Client: The target is an Immunity protein 30 domain-containing protein from Hymenobacteraceae.

Target sequence: MKKTVEIIEELKRFIPVDEDAPESNDILLDNILEDLFENEDAHLVIPSLFELMENYPDVDFGAPGTIVHTLETFDGQYEEQLYLSLKREPTVLSVLMLNRIINSLSDPKEKNENIELLRQISISDNINENAKEEARSFYDYQLKNLVS

Starting binder: SSASPSPSSPAGRRRALAAAFRLQARLRRITFPLRRRYDRKQARRAARTGLTRAERARRRRRLFAPPPRRSSSPLSRVLEGVREIVVLIRAVLE

This is the structural model for those sequences.
């Protein structure tokens, strides 16, 4: 059984594959993370998963894929690091997770605050273009849902 | 230890989450050929319409983006994975 610290070290040295590889990145990450949830300190993996996405912003990690599924298992723990990551270096999947949080919110004030964050990302300078386009697409989706 | 932890104990919950993760991983591996078929179908379609790789990836994410809800429960993890497979199968057959 791999311990959380060993899993973190494997994630730090992970080199993503391209779309033509025999296995996809999310399948390779499944092998790395296989024992994670058997560990009492599994939540310590959270920053390394955000760092992986930030280090490879144009890599396809799935939709949503292993990284998102793993992070969202840590309900109540991953959200602070998500908002820090969105401020530091938005990625396609961190923007996707923000959209999934918005869909789960019922309080209008909190919901609108997160929708505004989507808008801010969609017009930001010096961020990843795919993340920017994804934020715009989700912002348009959320505006249509508010009007309906 | 002599007995498996109950699902309600902290150790039992960890084992249930690990099992749910491994099931999700198995489903991803089994369905990978279908995902690759979908991606290749979209690439051929995009070659006719001039869509970029980024635009194709965004369209694929739209298929899976309306998530039901966030949940940390093992059952919810499995059900999300099953939903994703159903969505993928329909997209490949279209």
């Amino acid at each position: 059984m791999k311990k959380t610290v060993e899993i973190i070290e494997e994630l730090k040295r992970f080199i993503p594959v391209d779309e033509d590889a025999p296995e996809s990145n999310d399948i390779l990450l499944d092998n790395i993370l296989e024992d994670l949830f058997e560990n009492e300190d599994a939540h310590l993996v959270i920053p390394s998963l955000f760092e992986l996405m930030e280090n490879y912003p144009d890599v396809d990690f799935g939709a949503p894929g292993t990284i998102v599924h793993t992070l969202e298992t840590f309900d109540g723990q991953y959200e602070e690091q998500l908002y820090l990551s969105l401020k530091r270096e938005p990625t396609v999947l961190s923007v996707l997770m923000l959209n999934r949080i918005i869909n789960s919110l019922s309080d209008p004030k909190e919901k609108n605050e997160n929708i505004e964050l989507l808008r801010q990302i969609s017009i930001s300078d010096n961020i990843n273009e795919n993340a920017k386009e994804e934020a715009r697409s989700f912002y348009d989706y959320q505006l249509k849902n508010l009007v309906s | 230890s002599s007995a498996s932890p109950s699902p309600s104990s902290p150790a039992g919950r960890r084992r249930a989450l690990a099992a749910a993760f491994r099931l999700q991983a198995r489903l991803r591996r089994i369905t990978f050929p279908l995902r690759r078929r979908y991606d290749r179908k979209q690439a051929r379609r995009a070659a006719r319409t001039g869509l970029t790789r980024a635009e194709r990836a965004r369209r694929r994410r739209r298929l899976f983006a309306p998530p039901p809800r966030r949940s940390s429960s093992p059952l919810s993890r499995v059900l999300e994975g099953v939903r994703e497979i159903v969505v993928l199968i329909r997209a490949v057959l279209e």

All structures and binding outcomes here are computed from models of the complex, not measured. What do the binder edits R53V and R77Y do in the first round?

Consultant: Predicted binding is about the same. V53 gives up a salt bridge to target E19. In the third helix, Y77 trades a hydrogen bond to the target's H69 backbone for packing against H69 and T73, and removes a positive charge near target R100. Gains and losses may cancel, and the starting design remains the current lead.

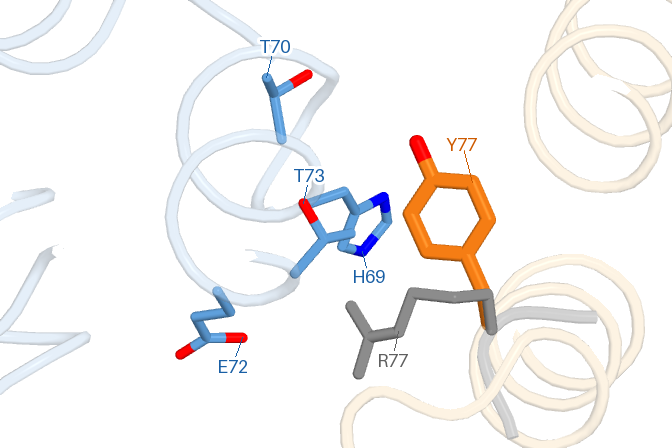
R77Y beside target H69, T70, E72 and T73, with the old side chain gray, the new one orange and target residues blue. Here and below, any dashes link polar atoms that lie close in one sampled model; only those that persist from model to model count as bonds in the text.

Client: What about R36W with E80D?

Consultant: Predicted binding hardly moves, so neither is kept. Binder R36 hydrogen-bonds to the backbone of target E19 and A21, whereas tryptophan lies against that loop, perhaps compensating. The shorter D80 loses a salt bridge to target R100 but also escapes the like charge of target E72.

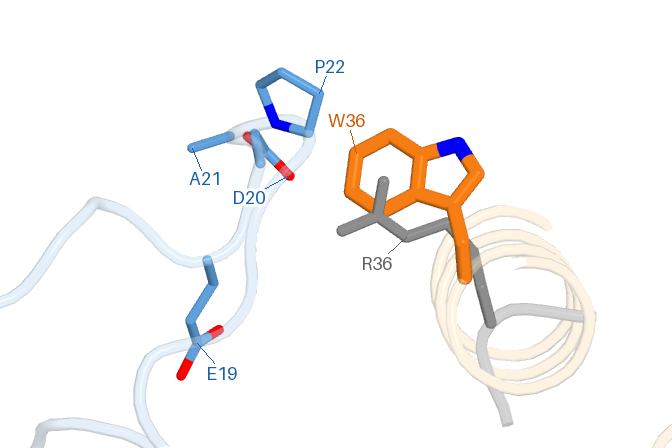
R36W beside target E19, D20, A21 and P22.

Client: And A25P with A54T?

Consultant: Predicted binding is weaker, and both are dropped. P25 still touches target D30, and T54, like the alanine, only grazes the target. However, binder R14, L17 and A18 lose packing around target F37, E38 and E40. Proline lacks the backbone NH a helix needs, so it may distort the first helix, though its effect is not isolated.

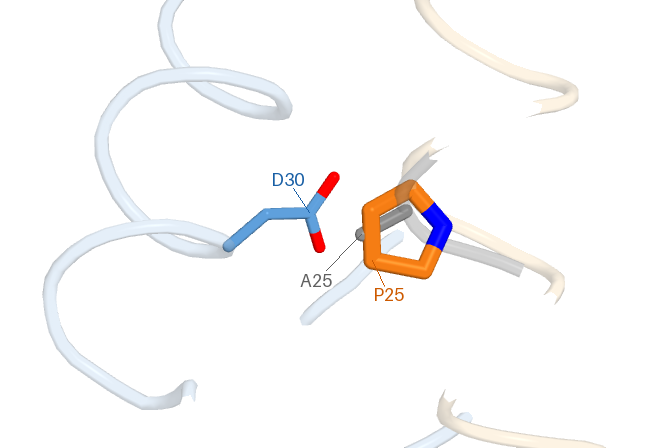
A25P beside target D30.

Client: How do R22A and R35K fare?

Consultant: They leave predicted binding essentially unchanged and are not adopted. Alanine removes binder R22's salt bridges to target D35 and E38 and its hydrogen bond to the E34 backbone. K35 switches its salt bridge from target D26 to D60. Exposed charge pairs often add little, because water competes for them.

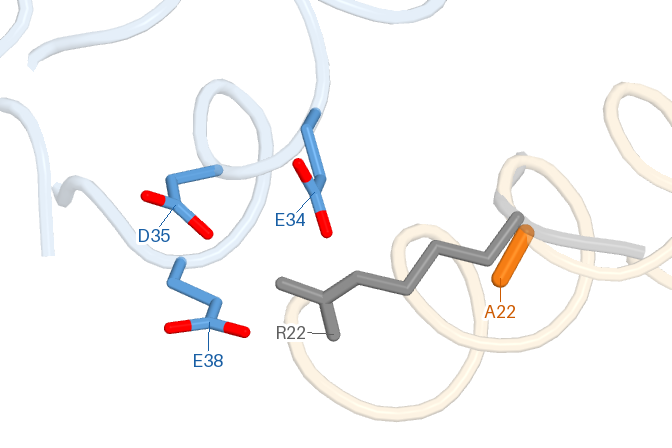
R22A beside target E34, D35 and E38.

Client: Next, R29K and A54R?

Consultant: Predicted binding is similar, so the current lead stays. Binder R29 pairs with target E23 and rests against I27, while lysine only brushes them. In the second helix, R54 reaches far enough to hydrogen-bond to target N130, possibly offsetting that loss.

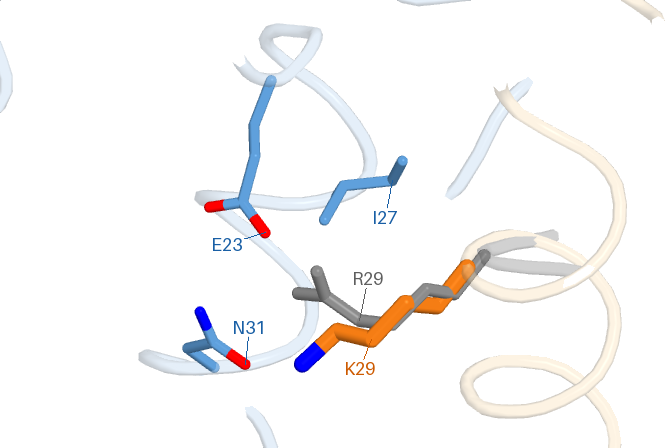
R29K beside target E23, I27 and N31.

Client: What happens with R28P and R61K?

Consultant: Predicted binding is far weaker, and the pair is discarded. The model cannot place this variant reliably, so its new contacts are unknown. Binder R28 forms a salt bridge with target D30 and hydrogen bonds with T66 and H69, while binder R61 pairs with target E134 and lies against A63 and V92. Lysine keeps the charge, but proline removes it and strains a helix, making R28P the likelier cause.

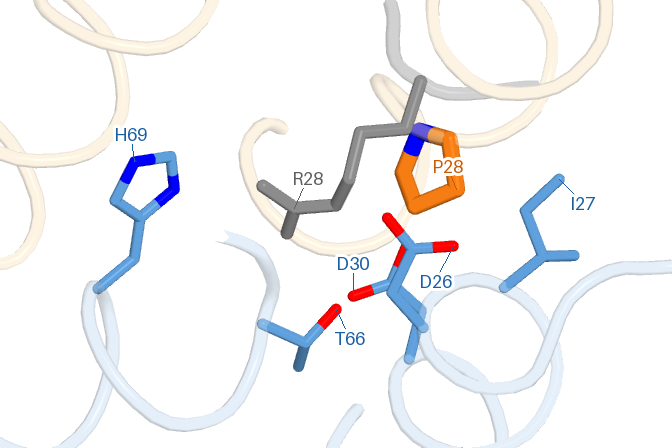
R28P laid onto the earlier design's pose, beside target D26, I27, D30, T66 and H69.

Client: And R62M with E84S?

Consultant: There is little change in predicted binding, and neither carries forward. M62 exchanges a hydrogen bond to target S137 for nonpolar contact with F138, a natural partner for methionine. S84 loses the glutamate's hydrogen bond to target H69, which appears dispensable.

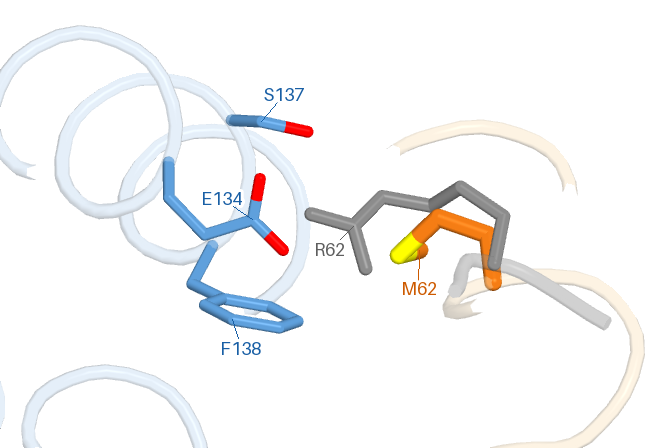
R62M beside target E134, S137 and F138.

Client: What about R22N and R62T?

Consultant: Predicted binding holds level, and the current lead stands. N22 only skims target E34, without the arginine's salt bridges, and T62 loses the bond to target S137. Both binder arginines have now been replaced in different ways without evident cost, suggesting that neither is essential.

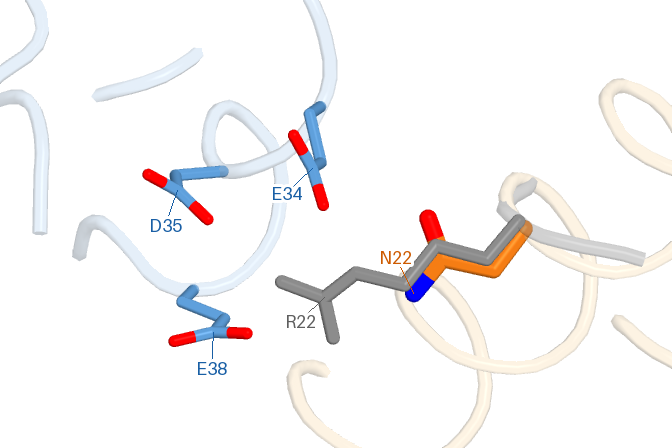
R22N beside target E34, D35 and E38.

Client: What do R70E and E80H give?

Consultant: Predicted binding is comparable, so they are set aside. In the binder's loop, R70 has no lasting contact, whereas E70 pairs with target R100 and bonds to N103 through its backbone. H80 gives up its own pairing with R100 for contacts with target A63 and P64. The binder shifts and loses hydrogen bonds elsewhere, which may cancel the gains.

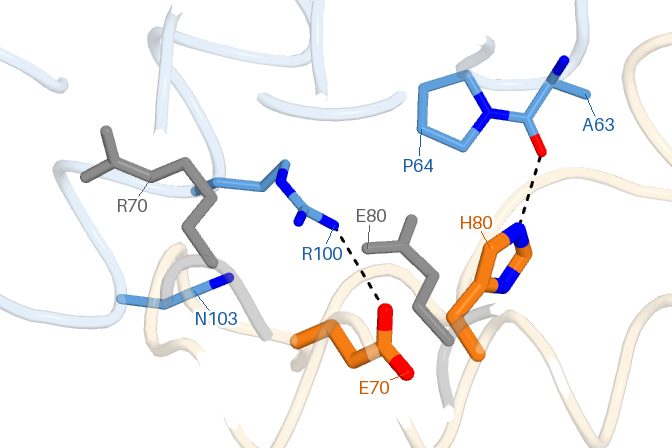
E80H and R70E beside target A63, P64, R100 and N103, with the old binder laid onto the new pose.

Client: And R70S with E84H?

Consultant: Again predicted binding is about the same, and neither is retained. S70, like the arginine, makes no stable contact. H84 loses the hydrogen bond to target H69 and only brushes A63 and P64, further evidence that this bond matters little.

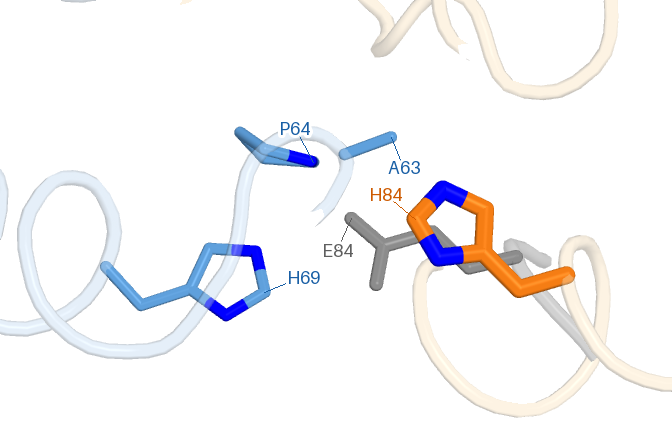
E84H beside target A63, P64 and H69.

Client: How does the round with F32E and I85V go?

Consultant: Predicted binding is stronger, and this becomes the current lead. Binder F32 lies against target P22, E23, S24 and I27, whereas glutamate hydrogen-bonds to S24. Binder R36 also gains a bond to the target's P22 backbone. This largely polar edge may suit a polar side chain better than an aromatic ring. Neither residue at binder position 85 holds a target contact, but I85V could act through the fold, so the credit is unresolved.

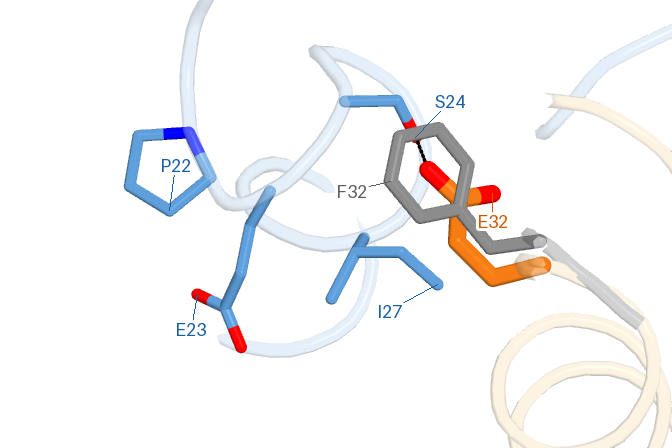
F32E beside target P22, E23, S24 and I27.

Client: What do R14Y and A54Y do to that design?

Consultant: They make predicted binding weaker and are not kept. Y14 touches target N39 and E40 but cannot form the arginine's salt bridge to E40. Y54 adds packing and a hydrogen bond with target E133, yet binder A18, F21 and R61 each lose packing. The missing charge is a plausible cause, though the bulk of Y54 could contribute.

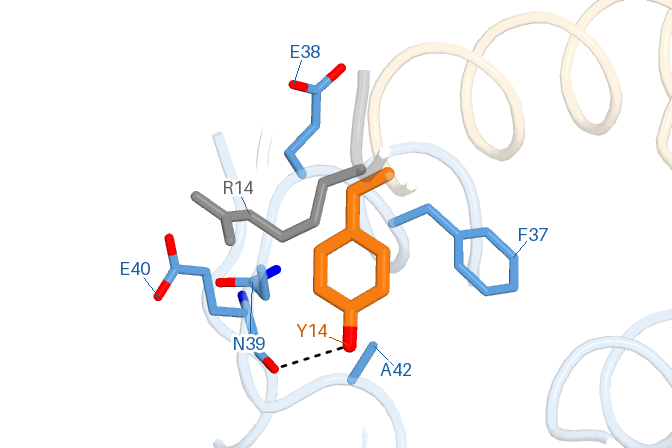
R14Y beside target F37, E38, N39, E40 and A42.

Client: And R14F with R35Y?

Consultant: Here predicted binding is far weaker, so the current lead stays. F14 leaves target E40 for F37 and F74, while binder L17 loses F37 and binder F21 loses target L33. Binder position 35 makes only glancing contact before and after. Both aromatic replacements of R14 accompany a decline, suggesting that its salt bridge helps seat the first helix, although neither comes alone.

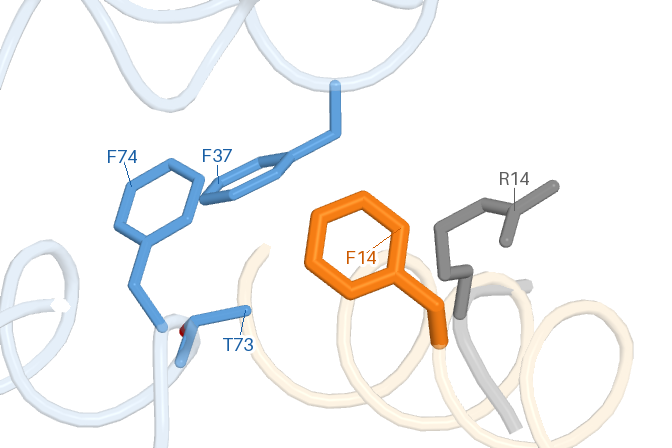
R14F beside target F37, T73 and F74, with the old binder laid onto the new pose.

Client: What about R28S and A65Y?

Consultant: The result is weaker predicted binding, and both are dropped. Serine is too short and uncharged to keep R28's links to target D30, T66 and H69. In the loop, Y65 hydrogen-bonds to target S137 but loses the alanine's backbone bond to N99. Since serine lacks proline's severe backbone constraint, the arginine side chain itself probably matters, though Y65 may share the blame.

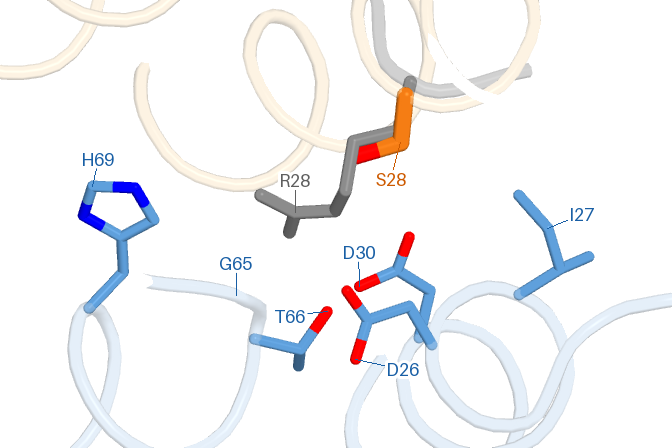
R28S beside target D26, I27, D30, G65, T66 and H69.

Client: And R37A with P66A?

Consultant: Predicted binding comes out stronger, and both edits join the current lead. Binder position 37 has no persistent target contact either way. A66 keeps the proline's backbone bond to target N103 but loses its packing on Y141. Binder R62 and A65 now touch Y141, and A65 also bonds to N103. Removing the proline ring may let the loop settle better, though R37A could also contribute.

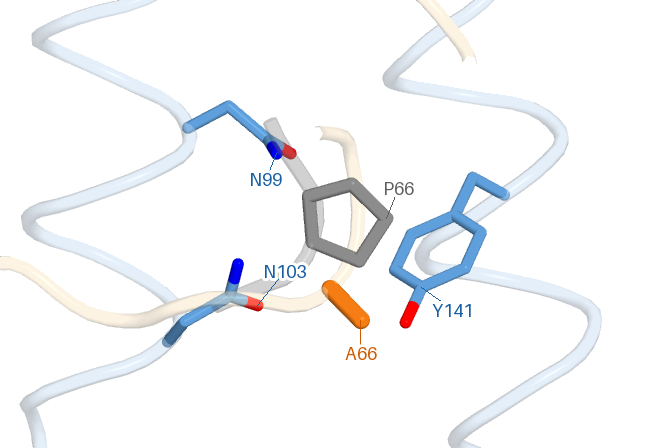
P66A beside target N99, N103 and Y141.

Client: Which design is best overall?

Consultant: The one carrying F32E, I85V, R37A and P66A. Its predicted binding is far stronger than the starting design's, and its interface is modelled with confidence.

Final binder: SSASPSPSSPAGRRRALAAAFRLQARLRRITEPLRRAYDRKQARRAARTGLTRAERARRRRRLFAAPPRRSSSPLSRVLEGVREVVVLIRAVLE

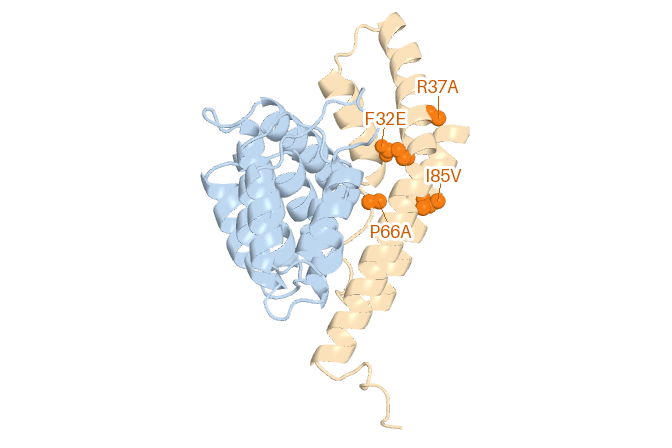
The final complex, with the target pale blue, the binder pale orange and the changed side chains as orange spheres.

Client: So what does this target want from a binder?

Consultant: The predictions favor a first helix with long, positive side chains facing target acids, especially binder R14 at E40 and R28 at D30. Between them, nonpolar L17, A18 and F21 cover the patch around target F37, although they are never varied. Binder R61, pairing with target E134, is also worth keeping on present evidence.

They also favor polar E32 beside target S24, and small residues at binder 65 and 66, whose backbone bonds to target N103. Binder positions 22, 62, 70, 80 and 84 appear tolerant. Because the edits come in pairs, each assignment is an inference, but the predictions argue against proline within the first helix, aromatic rings at 14 and short side chains at 28.